The target is an archaeal protein containing an IclR-type helix-turn-helix domain, a fold commonly used to bind DNA.

Target sequence: MVNLFLDFLGDNPTTRLLEFLITGREFDYSLTDMAKNAGIGWSTIHRILPRLIKQKIVVETREIGRAKLFKLNQKNEEVKKLIELYDGLLAKQLEQIKEKNLLVAAK

The site combines a helical stretch, where L90, L94 and I97 offer hydrophobic surface, with a more polar patch around E19, T23, R25 and E26. The target's first residue, M1, lies alongside.

The starting design, and first reference, was a 64-residue minibinder: NEELEEIFLEIVKEFSKIKNPKKFEKYAEKVIVKLLSEDDSEESKKLAIAVLRIFILLYRRLKQ

The two are predicted to dock like this:
Amino acid sequence: MVNLFLDFLGDNPTTRLLEFLITGREFDYSLTDMAKNAGIGWSTIHRILPRLIKQKIVVETREIGRAKLFKLNQKNEEVKKLIELYDGLLAKQLEQIKEKNLLVAAK
Amino acid sequence: NEELEEIFLEIVKEFSKIKNPKKFEKYAEKVIVKLLSEDDSEESKKLAIAVLRIFILLYRRLKQ
Repeated sequence: MVNLFLDFLGDNPTTRLLEFLITGREFDYSLTDMAKNAGIGWSTIHRILPRLIKQKIVVETREIGRAKLFKLNQKNEEVKKLIELYDGLLAKQLEQIKEKNLLVAAK
Repeated sequence: NEELEEIFLEIVKEFSKIKNPKKFEKYAEKVIVKLLSEDDSEESKKLAIAVLRIFILLYRRLKQ
């Protein structure tokens, strides 16, 4: 599976974290989940996450025991634009999947 | 939102059983193609995008 979002915007810790949170926008995640799934280091997520929270791109949702959970803030207007970009890129991938399978079925 | 969550849970349940990455991709593409072939509506396209996002998340967990 191709990562169209990172290909478009560049591959760095911030775009990796945003890409993960946008992909799984229905769920909240611990710091450990975010670092692991975004493929970024523990020190790196502690550096970048506070800025995203300050900018209201990411919000804390709940606390389970000692673990804080975080989620993409879909109410933020800039986040809505990022989601539109992401979904537009995925729509291109859907068309490629559809075309690929129509050609295979014709054989 | 509750309906979409049920769809996501069903996908997670069925696709968590698939350990072979090539089989996972093949079956995921079949699901996407089926969703898009039933009708060409914007609602169908939005659902296919949402389903594809869940496949991406599960595929990454499989590759870990």

Its third helix made most of the contacts, helped by the other two. The structures here were modeled, so every effect on binding is a prediction rather than a measurement.

## Mutant 1: L4I + F55Y

L4I + F55Y was predicted to bind worse. In the binder's first helix, I4 gave up a faint contact with target E26. In the third, Y55 settled against target M1, but binder I49 lost target L94. The extra contact with M1 apparently did not cover the losses.

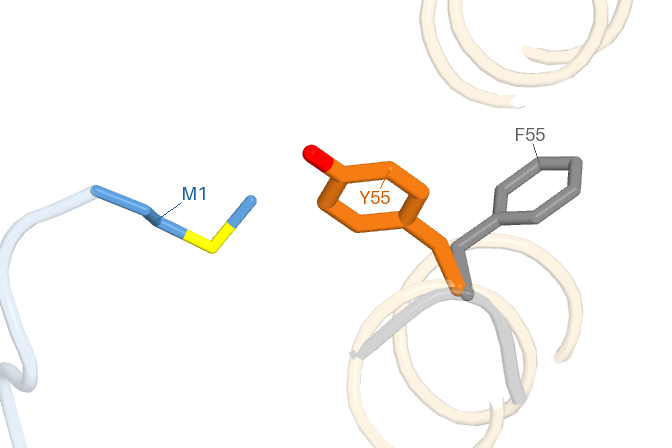
F55Y beside target M1, with the old side chain in gray, the new one in orange and the target in blue. Throughout, dashed lines are the polar contacts of just the one model drawn; the text goes by what most predictions agree on, which may be fewer bonds.

## Mutant 2: I56L + Y59Q

Predicted affinity fell with I56L + Y59Q, both in the third helix. I56 had rested against target M1, T23 and L90, whereas leucine only grazed T23, Y86 and L90. Q59 lost tyrosine's light touch on target M1, and the salt bridge from binder D40 to target K98 disappeared.

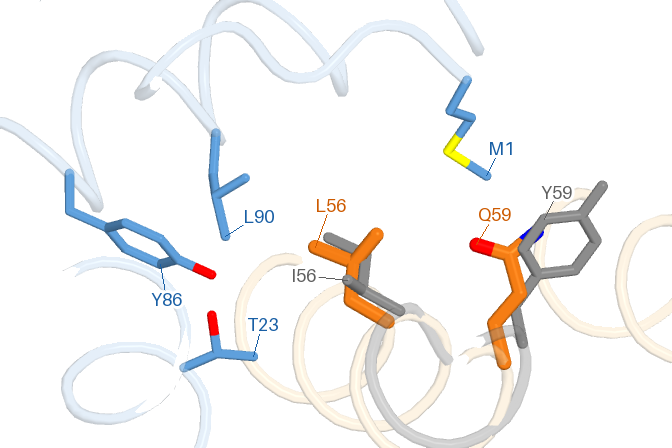
I56L + Y59Q with target M1, T23, Y86 and L90.

## Mutant 3: F8K + F55Y

F8K + F55Y was expected to be a weaker binder. F8, in the first helix, had lain against target E26 and F27. Lysine formed a salt bridge with E26 but abandoned F27, and Y55 again met target M1. An exposed ion pair may be a poor substitute for aromatic packing, though F8K was never tested alone.

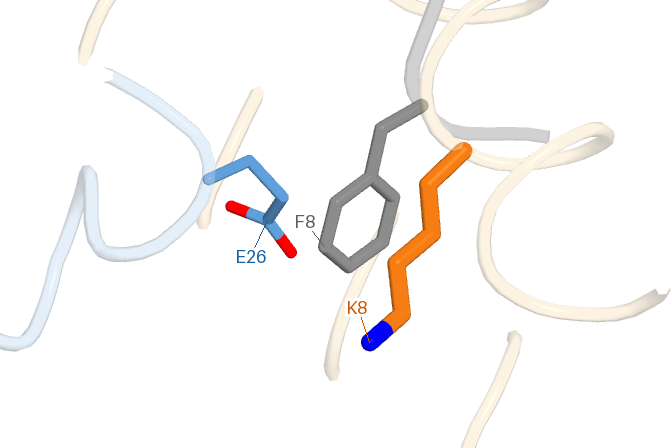
F8K near target E26, with the old binder overlaid on the new pose.

## Mutant 4: V33A + Y59R

V33A + Y59R ranked far worse. Alanine in the second helix still reached target N101, as valine had, while R59 lost the glancing contact with target M1. These small contact changes do not explain so large a drop.

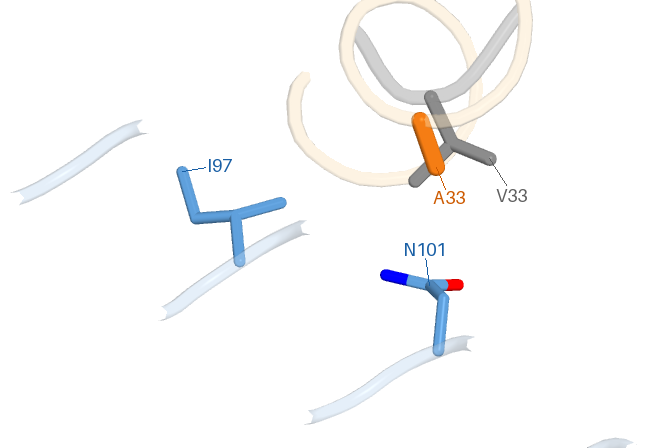
V33A with target I97 and N101.

## Mutant 5: I56L

On its own, I56L was predicted to be strongly deleterious. Snug packing against target M1, T23 and L90 became marginal, and both the D40 bridge to target K98 and the I49 contact with target L94 vanished. Leucine has isoleucine's volume but branches farther from the backbone, so shape probably matters here.

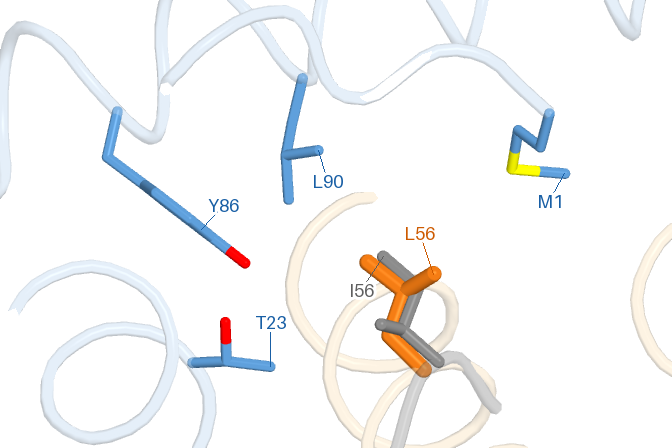
I56L among target M1, T23, Y86 and L90.

## Mutant 6: E25Q + L52F

Predicted affinity held level with E25Q + L52F. In the third helix, F52 kept leucine's contacts with target L90 and L94 and extended to M1, Q93 and I97. However, Q25 in the second helix no longer brushed target M1, binder A48 and I49 left target L94, and the D40 bridge broke. A ring fitted at 52, but gains and losses may have canceled.

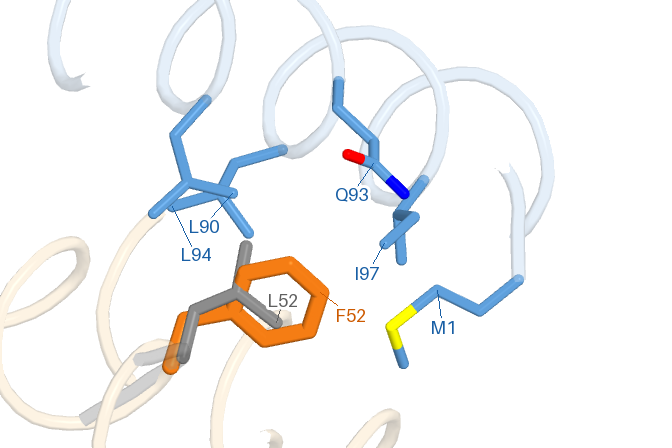
L52F with target M1, L90, Q93, L94 and I97.

## Mutant 7: A48L + R53Q

A48L + R53Q was predicted to bind far worse, and no reliable pose emerged. In the reference's third helix, A48 sat against target L94. R53 hydrogen-bonded to the target's T23 backbone, lay against T23, R25 and Y86, and paired with E26, despite R25's nearby positive charge. Glutamine lacks that reach and charge, though crowding by L48 could also be responsible.

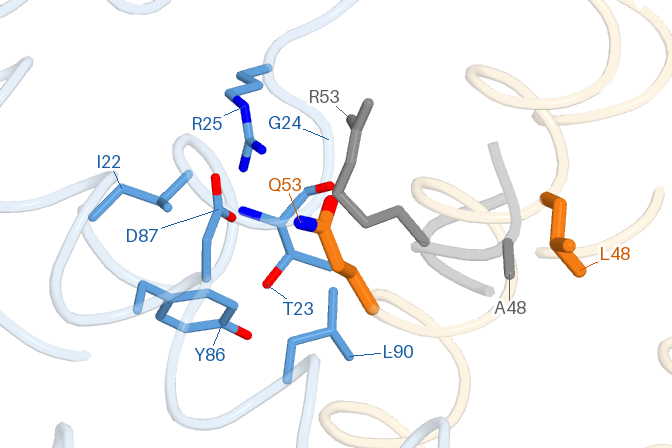
A48L + R53Q with target residues including T23, R25, Y86 and L90.

## Mutant 8: I49V

I49V was predicted to be neutral. The smaller third-helix side chain kept target D87 and L94 and added L90 and A91. Meanwhile, binder E29 lost target I97 and its salt bridge to K100, and binder I32 lost L94. A closer local fit seemed to be offset along the second helix.

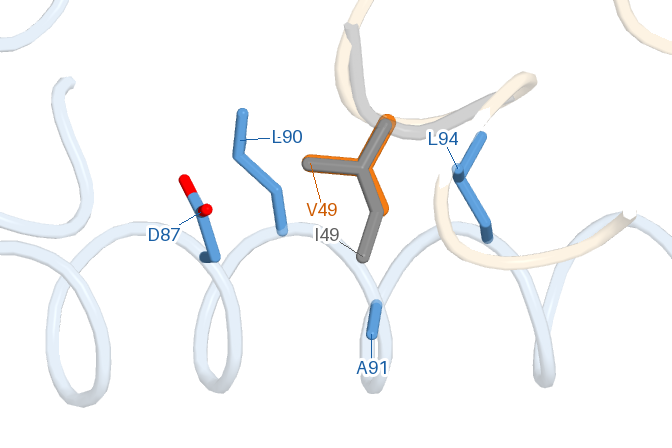
I49V with target D87, L90, A91 and L94.

## Mutant 9: V33Y + R53D

Predicted affinity fell steeply with V33Y + R53D, and the complex could not be modeled with confidence. Aspartate would put a short, negative side chain where arginine had paired with target E26, inviting repulsion. Tyrosine also added bulk where V33 met target N101, so the cause remained ambiguous.

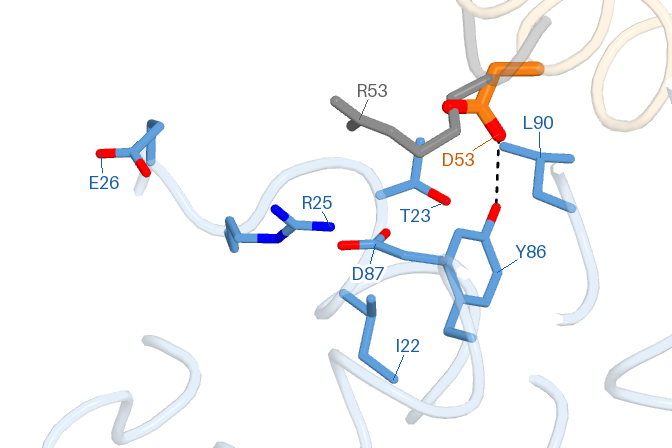
R53D with target residues including T23, R25, E26 and Y86.

## Mutant 10: E25H

E25H ranked worse. Histidine dropped glutamate's faint contact with target M1, and binder E29 slipped off target I97. Position 25 was peripheral, so the effect may have been indirect, through the seating of the second helix.

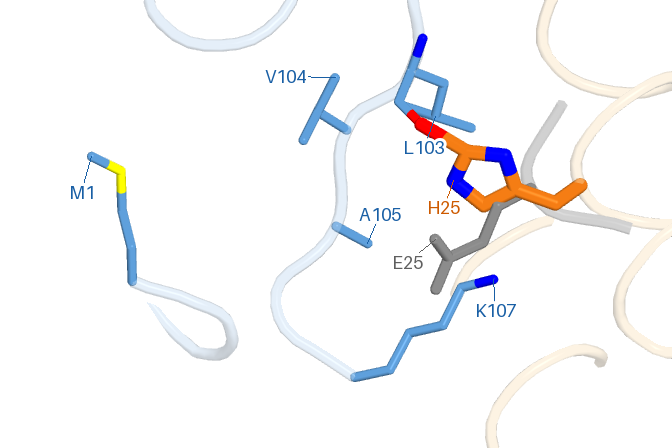
E25H with target M1, L103, V104, A105 and K107.

## Mutant 11: I32Y + I56Y

I32Y + I56Y was expected to be a much weaker binder, with no trustworthy pose. I32 had fitted against target L94 and I97, and I56 against target M1, T23 and L90. Either site, or both, may have lacked room for a large ring with a polar tip.

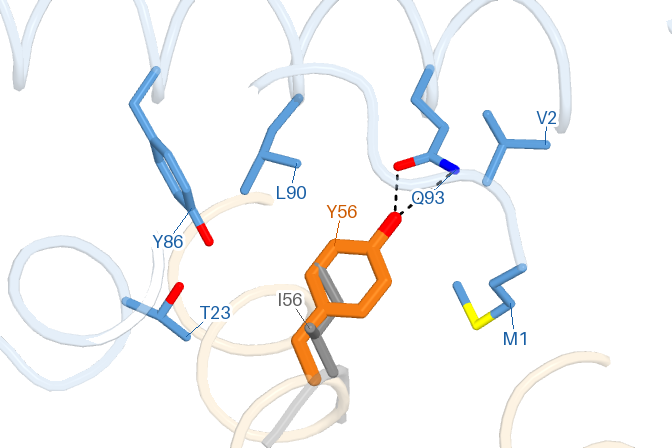
I56Y with target M1, V2, T23, Y86, L90 and Q93.

## Mutant 12: Y59F

Y59F was predicted to be deleterious. Without the hydroxyl, the light contact with target M1 went. Binder L9 and V12 gained target F27, while E29 lost target I97. Every mutant that replaced Y59 ranked lower, although its sparse contacts did not show why.

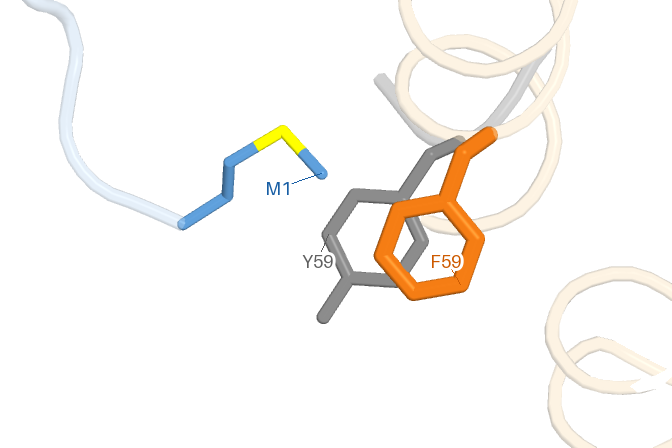
Y59F beside target M1.

## Mutant 13: V33Q

V33Q was predicted to bind worse. Glutamine lay against target N101 just as valine had, so the contacts offered no explanation. A compact hydrophobic residue may simply suit this part of the second helix.

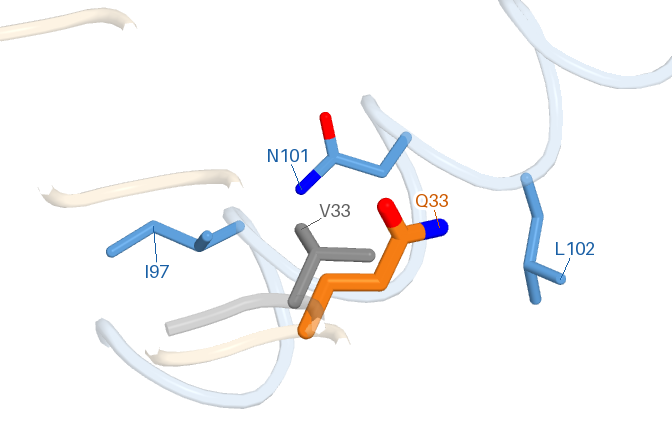
V33Q with target I97, N101 and L102.

## Mutant 14: L36I + L52Y

L36I + L52Y was expected to be a stronger binder and became the reference. In the second helix, L36 had only skimmed target L94 and K98. Isoleucine packed against both and gained a backbone hydrogen bond with K98. Y52 kept target L90 and L94 and added M1 and Q93, plausibly because tyrosine suits a hydrophobic patch with a polar edge.

Binder E29 lost target I97 and K100, and I32 lost target L94. Neither mutation was tested alone, so the predicted gain belonged to the pair.

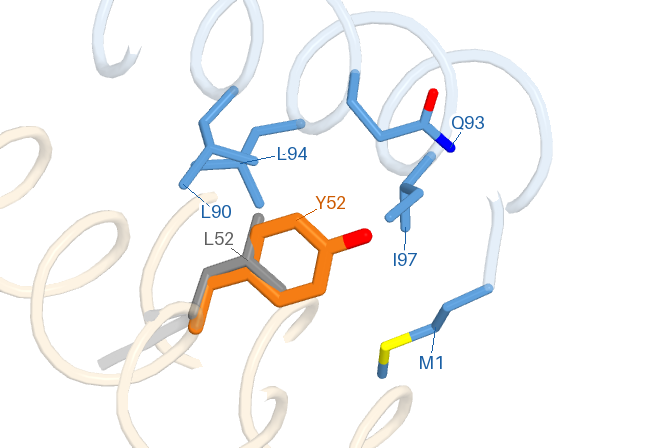
L52Y with target M1, L90, Q93, L94 and I97.

## Mutant 15: I49V

On this background, I49V raised predicted affinity and was carried forward with L36I + L52Y. Isoleucine had contacted only target D87, while valine also reached L90 and A91, and binder I56 gained target M1. The same mutation had been neutral earlier. Perhaps the difference was that the second-helix contacts it had cost then were already gone.

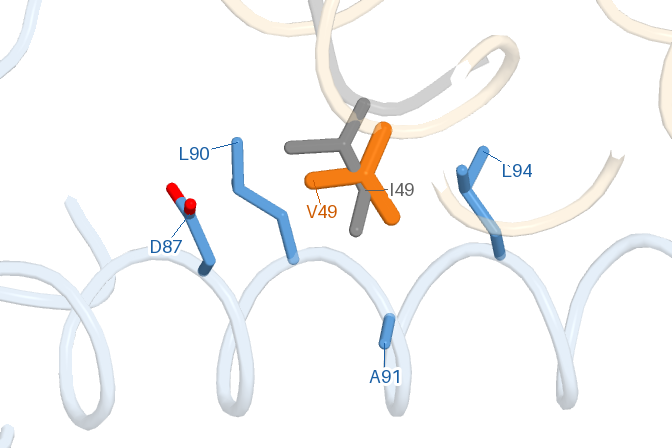
I49V against target D87, L90, A91 and L94.

## Mutant 16: N20D

N20D ranked worse than the new reference. Neither residue in this binder loop made lasting contact with the target, so the interface did not account for the result.

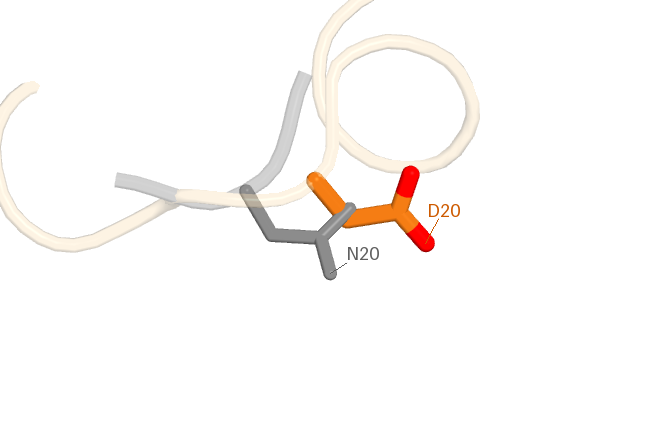
N20D, with no target residue close enough to draw.

## Mutant 17: V12R + I56L

V12R + I56L was predicted to bind much worse. Position 12, in the first helix, stayed clear of the target before and after. L56 kept target L90 but lost M1 and T23, and binder I36 lost target I97. This echoed leucine's earlier poor fit, though R12 may have contributed.

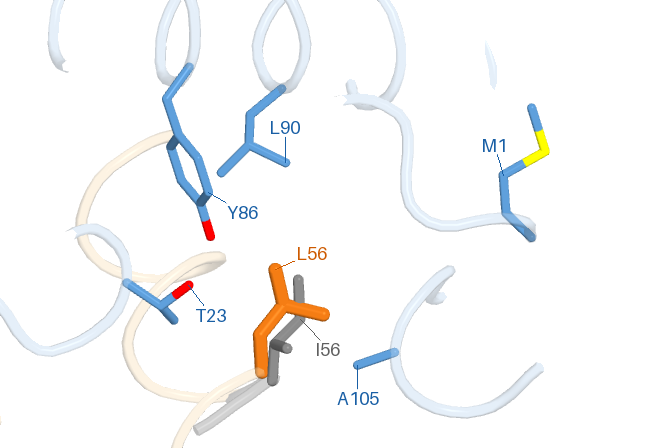
I56L with target M1, T23, Y86, L90 and A105.

## Mutant 18: N20D + R61I

N20D + R61I was predicted to be neutral, and the reference stayed. D20 remained away from the target. Late in the third helix, R61 had grazed target Y29 and N37, whereas isoleucine grazed only N37, and binder L57 lost target T23. R61I may have offset N20D, but the contacts did not show how.

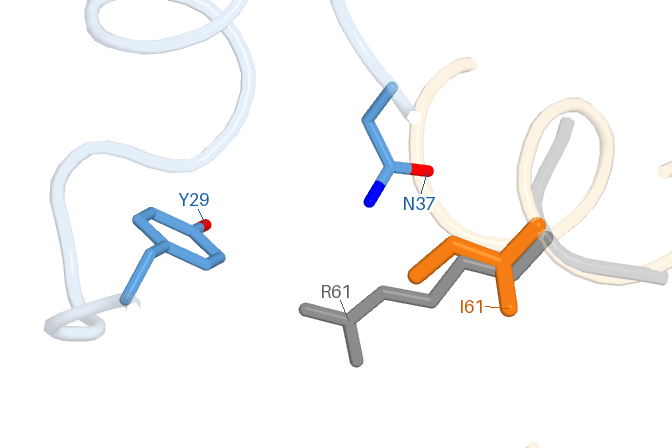
R61I near target Y29 and N37.

## Mutant 19: I54V + I56L

Predicted affinity dropped with I54V + I56L. In the third helix, V54 lost a slight contact with target E26, and L56 held target M1 and L90 but not T23. Binder R60 gained target F20 and N37 without rescuing the design. In every mutant carrying it, L56 had failed to pack well against T23.

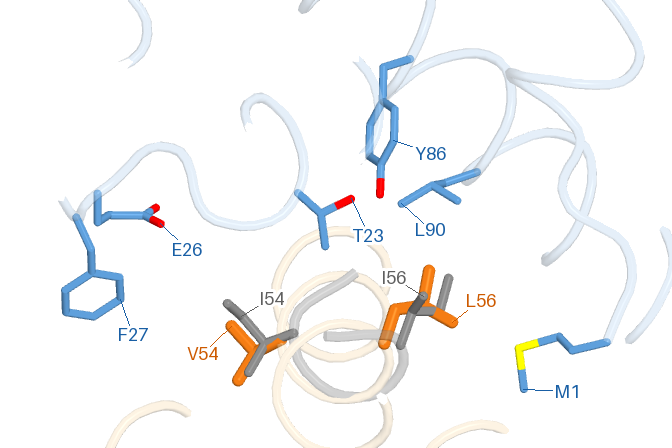
I54V + I56L with target M1, T23, E26, F27, Y86 and L90.

## What this target wants

The best design was mutant 15, carrying L36I + I49V + L52Y. It ranked far better than the start, and its interface was modeled with confidence.

Final sequence: NEELEEIFLEIVKEFSKIKNPKKFEKYAEKVIVKLISEDDSEESKKLAVAVYRIFILLYRRLKQ

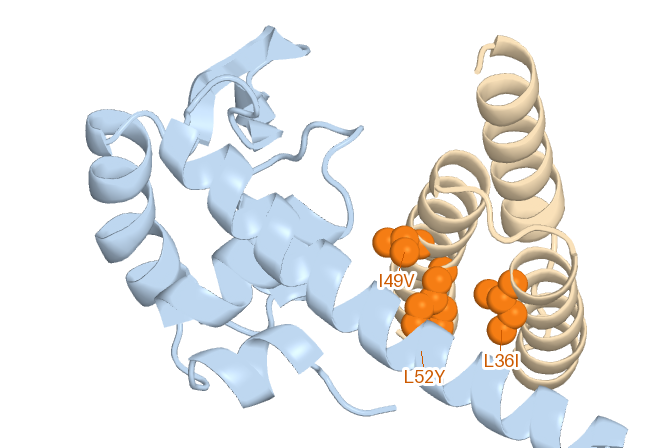
The final complex, with the target in pale blue, the binder in pale orange and the changed side chains as orange spheres.

The predictions favored closely fitted side chains along the target's hydrophobic helix: isoleucine at binder position 36 against L94, I97 and K98, valine at 49 against D87, L90 and A91, and tyrosine at 52 over L90, Q93 and L94. Position 56 preferred isoleucine, which spanned target M1, T23 and L90, while binder L57 covered target T23, G24 and F27.

Around that core, the models supported keeping polar partners: a long, positive R53 for the target's T23 backbone and E26, R60 for target E19, D40 for target K98, and Q64 for target N37. Of these, only R53 was mutated, and always with another change.

The predictions argued against leucine at 56 and, from paired mutations only, against shortening R53 or adding bulk at 32, 48 or 56. They also favored leaving V33 and Y59 alone, even though both contributed little visible contact.